Designing a minibinder against ureidoglycolate hydrolase

The site on Thalassobacter ureidoglycolate hydrolase poses a problem of mixed chemistry. A small patch of proline, alanine and threonine lies among charged side chains and exposed backbone, so a binder must cover nonpolar surface without stranding the polar groups around it. All structures and outcomes here come from computation, and none from experiment.

Target sequence: MSTQILTPRPLRPTDFAPYGDVVELGSDHVLINDGRCKRFSDLSALVAEGGRVGISLFQSEVQALPYSCTLLERHPHGSQCFVPMEGCTTLYIVAEDDAGTPVRPKAFVAHGRQAVNIAANTWHGVLTPLSDGGLYTVIDRVDGGPNLEEYPLGMALTVLPGGGAE

Starting binder, 76 residues: SILDPNSPNGRRARELHRQALAGIDRISNVEPGSPAWRAERARLMATLREALELAGYLPKDARGFLRRALKLLEAQ

Predicted starting complex, target first:
């Protein structure tokens, strides 16, 4: 049985730029509420072509590494933002597109203070918590018709524990 | 037409997009803030700016990537 090996790396915004935005605290902010609140504005933009933006909750079961990924999906008409509500560590598997085929997959581990907004039409694995507390607020496109493409992988992706995922 | 991906500008835009993706891979493998990182950042920003001048020849997904990457690098 053949498989492709992925070694996850820590999620960094620049590395993730082909696939979407990382939403986390940065250096740029403004003070509001008489200086009691730092606002870090406009960290990502939502897309909901032909539909509307909705808010859902996803309660996902914890997974362990090694993790076998046999399916990628994408949402052609909307972005999909995942916000861990309980500080869960998350595995993101993403891929580039070559004429409807996912290629050059990568794996990232997000810490619990990182939310992610996956860009519209971007191949990604299903939501995969790696620690307890797999409750997420999910902000994505609702209503407007079909918005899911699935790609069963001919060769599974096996994500191994990374030594650098500290 | 100016949106034709097989025109000279369209072919140049696709080349720059490929170069930008390769630049992301290169900068991912160098220590942030190092001299090598600063050199890769400068090269990548120049590529991204030129690609964005031709963004009308690229698919929406590619345009999104180019804008995100440039915004992130300018903030650093």
């Amino acid at each position: 049985m053949s498989t492709q090996i992925l070694t996850p790396r820590p999620l960094r915004p620049t590395d993730f730029a082909p696939y979407g935005d990382v939403v986390e605290l940065g250096s740029d902010h403004v003070l509001i509420n008489d200086g009691r609140c730092k606002r870090f504005s406009d960290l990502s933009a939502l897309v909901a072509e032909g539909g509307r933006v909705g808010i859902s909750l996803f309660q996902s079961e914890v997974q362990a590494l090694p993790y076998s990924c046999t399916l990628l999906e994408r949402h052609p008409h909307g972005s999909q933002c995942f916000v861990p509500m309980e500080g869960c560590t998350t595995l993101y598997i993403v891929a580039e597109d070559d004429a409807g085929t996912p290629v050059r997959p990568k794996a990232f581990v997000a810490h619990g203070r990182q939310a992610v907004n996956i860009a519209a039409n971007t191949w990604h694995g299903v939501l995969t918590p790696l620690s307890d507390g797999g409750l997420y607020t999910v902000i994505d496109r609702v209503d407007g018709g079909p918005n899911l493409e699935e790609y069963p992988l001919g060769m599974a992706l096996t994500v191994l524990p990374g030594g650098g995922a500290e | 037409s100016i949106l034709d991906p097989n025109s000279p500008n369209g072919r140049r835009a696709r080349e720059l997009h490929r170069q930008a993706l390769a630049g992301i891979d290169r900068i991912s493998n160098v220590e942030p803030g190092s001299p090598a990182w600063r050199a890769e950042r400068a090269r990548l920003m120049a590529t991204l700016r030129e690609a964005l001048e031709l963004a009308g020849y690229l698919p929406k997904d590619a345009r999104g990537f180019l804008r995100r990457a440039l915004k992130l690098l300018e903030a650093q």

From the binder's first helix, Leu21 and Ile24 rest on target Pro18, and Asp25 pairs with target Lys106. From its third helix, Phe65, Arg68 and Leu72 line the target stretch from Pro13 to Asp21. Each round alters the running best, initially this design.

Does the Ile24Val+Arg68Ala variant bind the target more tightly than the running best?

Prediction: No; binding is far weaker. Binder Ile24 covers target Pro18, while binder Arg68 hydrogen-bonds to the backbone of target Ala17 and lies against Ala17, Gly20 and Asp21. With both shortened, no reliable pose emerges. Lost packing and a lost hydrogen bond are plausible causes, but their shares cannot be separated.

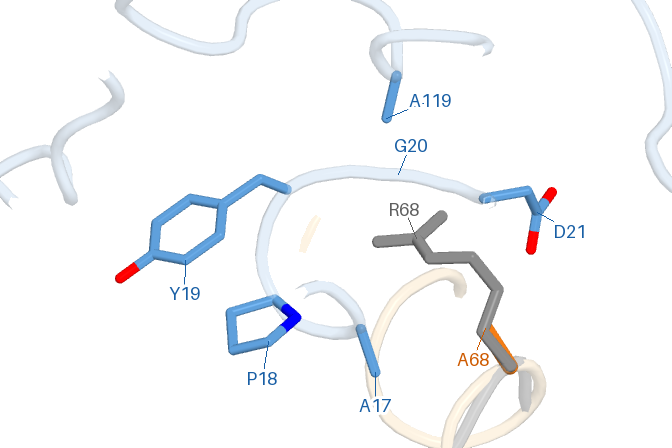
Arg68Ala overlaid on the earlier pose near target Ala17 to Asp21, with the old side chain gray, the new one orange and target residues blue. The close-ups each come from a single predicted structure, whose polar contacts are dashed; the text counts only contacts that most of the models share.

Is Ala69Arg expected to keep, gain or lose binding?

Prediction: Likely to lose a great deal. Binder Ala69 only grazes target Ala17, and the arginine variant has no dependable placement. A long, charged side chain may not fit so close to the target helix.

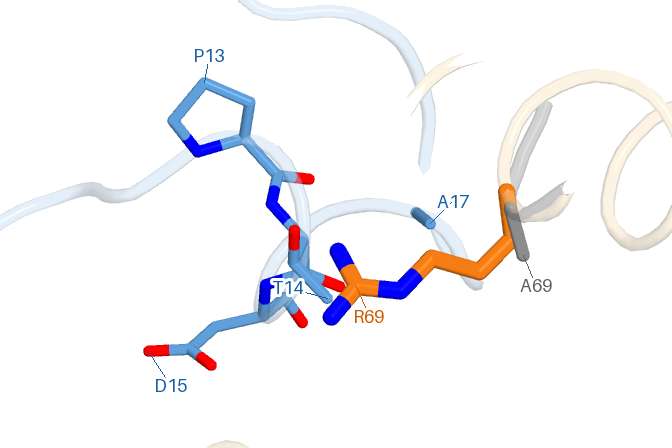
Ala69Arg overlaid on the earlier pose beside target Pro13, Thr14, Asp15 and Ala17.

Does Ile24Thr+Phe65Tyr undermine what the running best already does well?

Prediction: Yes, severely. Both original binder residues press on target Pro18, and Phe65 also covers Ala17. Each replacement brings a hydroxyl to this nonpolar contact, and the variant cannot be placed with confidence. Burying an unpaired hydroxyl could be costly at either position.

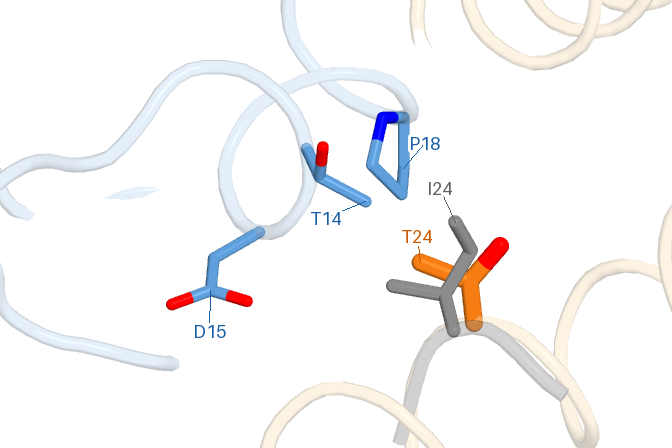
Ile24Thr with target Thr14, Asp15 and Pro18.

Does Leu21Asp+Asp25Asn give tighter binding than the running best?

Prediction: No; binding is much weaker, with no trustworthy pose. Binder Leu21 sits against target Pro18 and Glu96, so aspartate would put a negative charge beside a nonpolar ring and another acid. Asparagine at 25 gives up the salt bridge to target Lys106. Either change could be responsible.

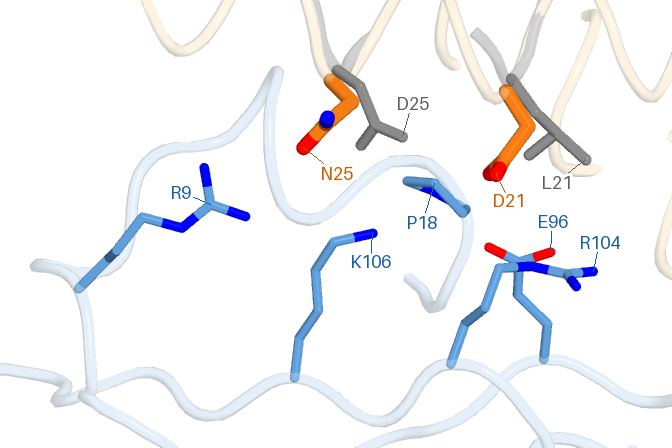
Leu21Asp+Asp25Asn with target Arg9, Pro18, Glu96, Arg104 and Lys106.

Should Ala69Met+Leu73Ile keep, gain or lose binding?

Prediction: Likely to lose it by a wide margin. Binder Ala69 and Leu73 just brush target Ala17 and Thr14, respectively, and the variant finds no convincing pose. Methionine may crowd position 69, as arginine might, though the isoleucine could also be at fault.

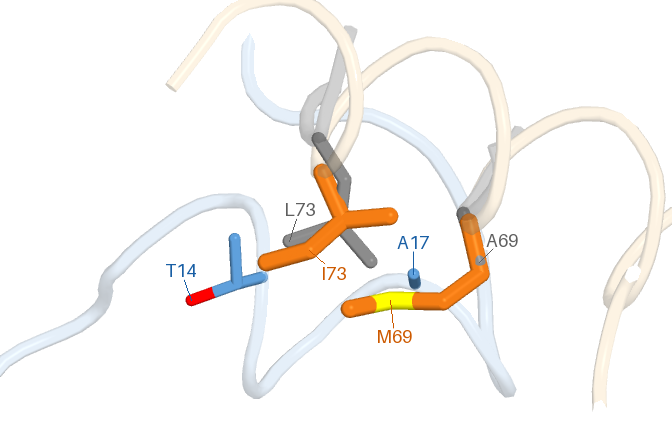
Ala69Met+Leu73Ile with target Thr14 and Ala17.

Does Leu21Arg+Thr47Leu undercut the running best?

Prediction: Yes, heavily. Arginine replaces the binder leucine lying on target Pro18 and might seem a partner for target Glu96, yet no credible complex forms. Binder Thr47, in the second helix, has no lasting target contact. Position 21 may prefer a nonpolar residue, but both charged replacements come with a second change.

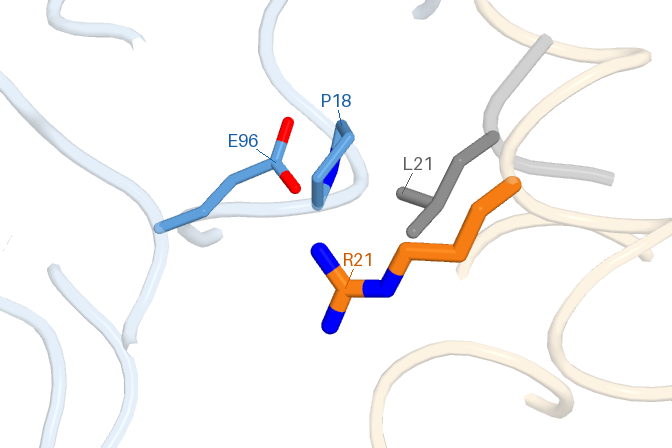
Leu21Arg with target Pro18 and Glu96.

Does the Leu73Val variant hold the target more tightly than the running best?

Prediction: No; binding is far weaker, and the pose becomes uncertain. The faint contact between binder Leu73 and target Thr14 does not explain so large a loss. Valine, like isoleucine, branches at the beta carbon and may suit this helix end less well.

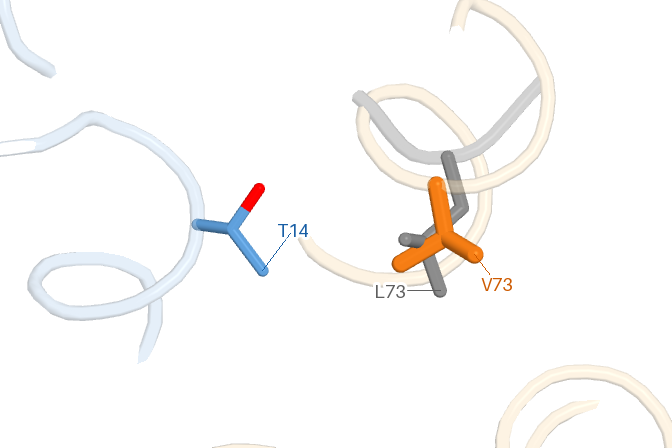
Leu73Val with target Thr14.

Would Phe65Asp keep, gain or lose binding?

Prediction: Likely to lose binding. The binder's aromatic ring covers target Ala17 and Pro18, whereas the aspartate variant adopts a different pose, with Asp65 merely skimming target Pro161. A small, charged group presumably cannot replace the ring on that nonpolar patch.

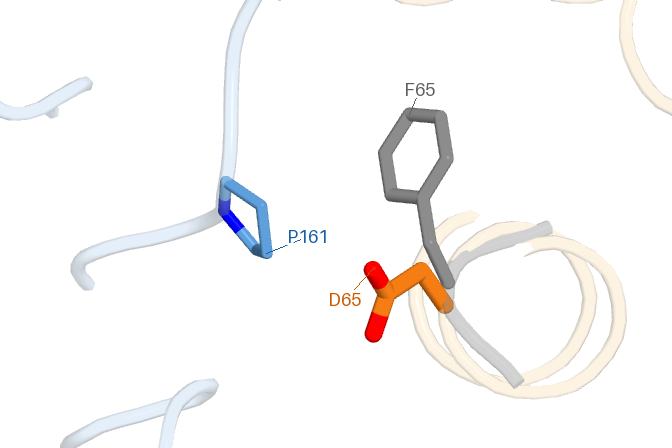
Phe65Asp near target Pro161, with the old binder overlaid on the new pose.

Does Leu72Val undermine the running best's hold on the target?

Prediction: No, it builds on it substantially. Binder Leu72 rests on target Pro13, while the shorter valine meets both Pro13 and Thr14. Binder Arg68 also gains a hydrogen bond to the backbone of target Pro18, though it stops packing against Ala17. The compact side chain may let the helices settle together more snugly. Leu72Val is carried forward.

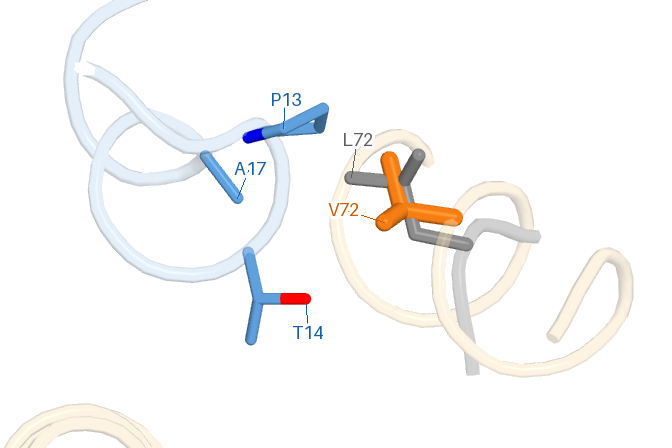
Leu72Val with target Pro13, Thr14 and Ala17.

Does Asn29Ala+Val72Phe bind more tightly than the running best?

Prediction: No; binding is much weaker. In the running best, binder Asn29 hydrogen-bonds to target Arg9, which alanine's side chain cannot do. Phenylalanine puts a large ring where valine fits against target Pro13 and Thr14. No reliable pose remains, and this pair alone cannot show which change matters.

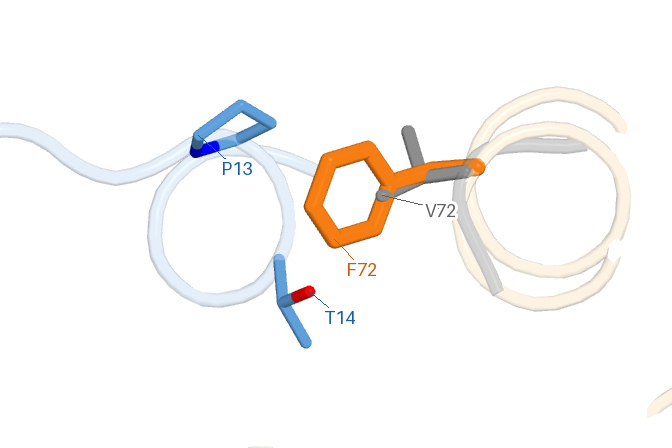
Val72Phe overlaid on the earlier pose beside target Pro13 and Thr14.

Is Val72Phe by itself expected to keep, gain or lose binding?

Prediction: Likely to lose a great deal. Even with binder Asn29 intact, replacing the valine on target Pro13 and Thr14 leaves no dependable placement. Valine outperforms both leucine and phenylalanine, which suggests limited room here.

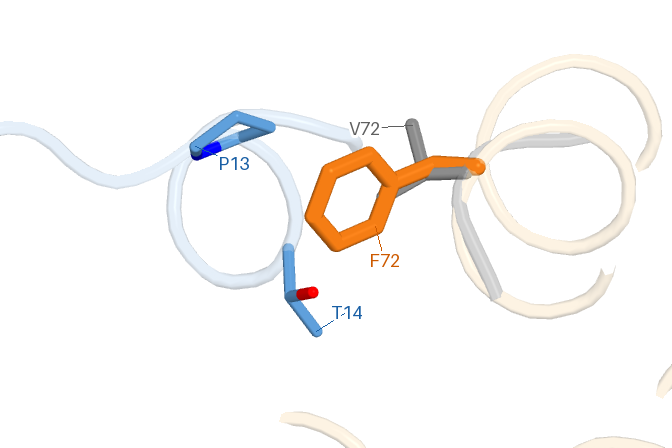
Val72Phe as a single change, overlaid on the earlier pose beside target Pro13 and Thr14.

Does Asn29Asp erode what the running best does well?

Prediction: Yes, badly. Aspartate might be expected to turn binder Asn29's hydrogen bond with target Arg9 into a salt bridge, but the variant yields no convincing complex. That contact does not explain the loss; repulsion from nearby acidic groups is one possibility.

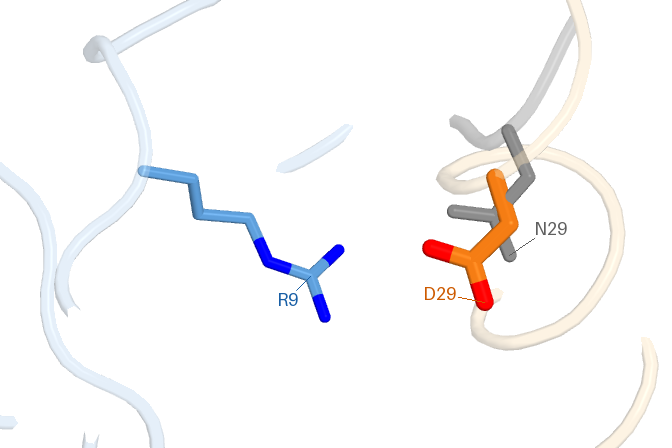
Asn29Asp with target Arg9.

Does Val30Leu give tighter binding than the running best?

Prediction: No, binding is essentially unchanged. Neither valine nor leucine at this binder loop position touches the target consistently, so the extra carbon probably has little to act on. Val30 stays.

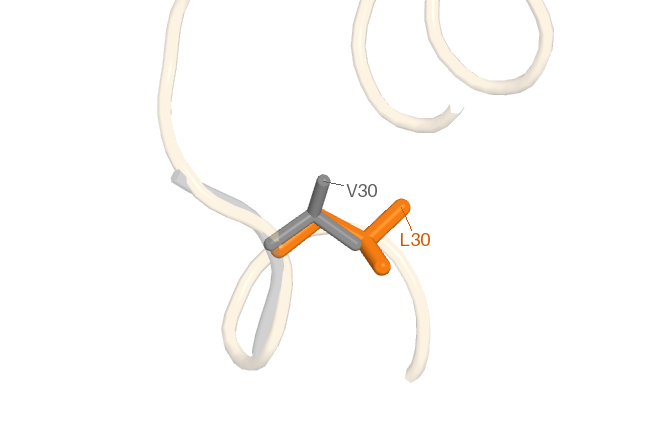
Val30Leu, with no target residue close enough to draw.

Should Leu3Met+Met45Ile keep, gain or lose binding?

Prediction: Likely to gain binding. Binder position 3 is in a loop and 45 is in the second helix, and neither makes steady contact with the target before or after. The contacts leave the gain unexplained, though the binder's own packing may improve. Neither change can be credited alone, and both are carried forward.

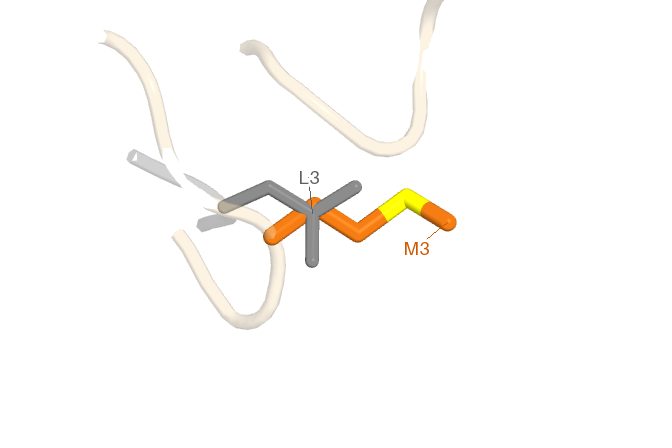
Leu3Met, with no target residue close enough to draw.

Does Ile24Asn+Leu73Met undermine the running best?

Prediction: Yes, it does. Binder position 24 trades packing on target Pro18 for a hydrogen bond to the backbone of Thr14, and binder Met73 leans on Thr14 more fully than leucine does. Binder Ser28 switches its hydrogen bond from target Arg9 to Asp15. The new contacts apparently fail to repay those lost, although neither change is tested alone.

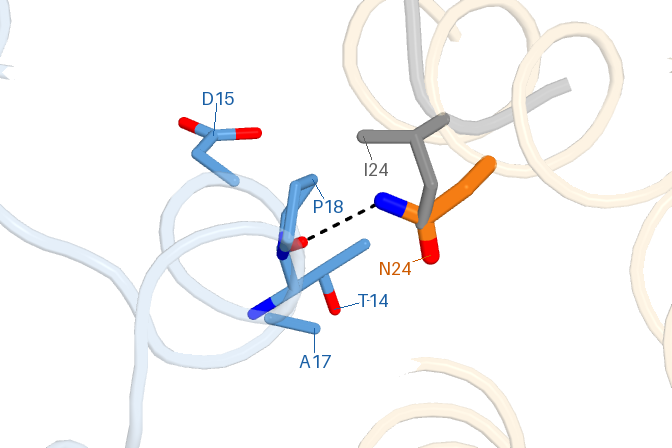
Ile24Asn with target Thr14, Asp15, Ala17 and Pro18.

The best design overall carries Leu3Met+Met45Ile+Leu72Val. Its interface is modelled with confidence, and it is predicted to bind far better than the starting design.

Final binder: SIMDPNSPNGRRARELHRQALAGIDRISNVEPGSPAWRAERARLIATLREALELAGYLPKDARGFLRRALKVLEAQ

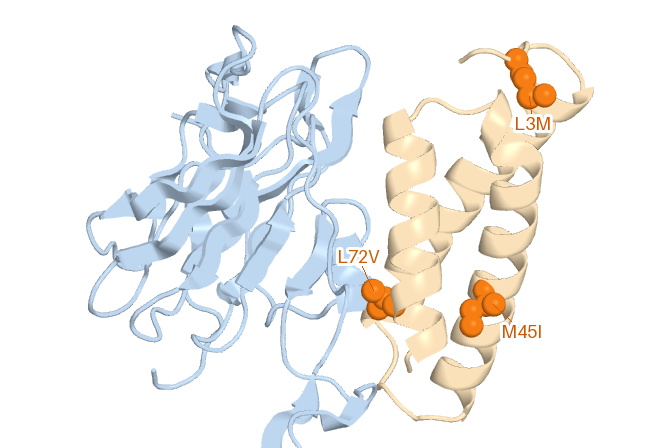
The final complex, with the target pale blue, the binder pale orange and side chains that differ from the start as orange spheres.

The predictions favor a binder that covers target Pro18 and Ala17 with nonpolar side chains, here Leu21, Ile24 and Phe65, and sets a compact valine at 72 against target Pro13 and Thr14. Binder Arg68 supplies a long donor for the backbone of target Ala17 and Pro18. Around this core, binder Ser28 and a neutral Asn29 engage target Arg9, while binder Asp25 and Lys60 form salt bridges with target Lys106 and Glu49. Binder Asp61, Lys71 and Gln76 add hydrogen bonds to target Asn121, the Asp42 backbone and Thr14, though these are never varied.

Single changes argue against aspartate at binder positions 29 and 65, arginine at 69, phenylalanine at 72 and valine at 73. Paired changes suggest, less firmly, avoiding charge at 21, smaller or polar residues at 24, and bulk in general at 69. The modelled preference is for a close nonpolar fit, with polar partners arranged around its edge.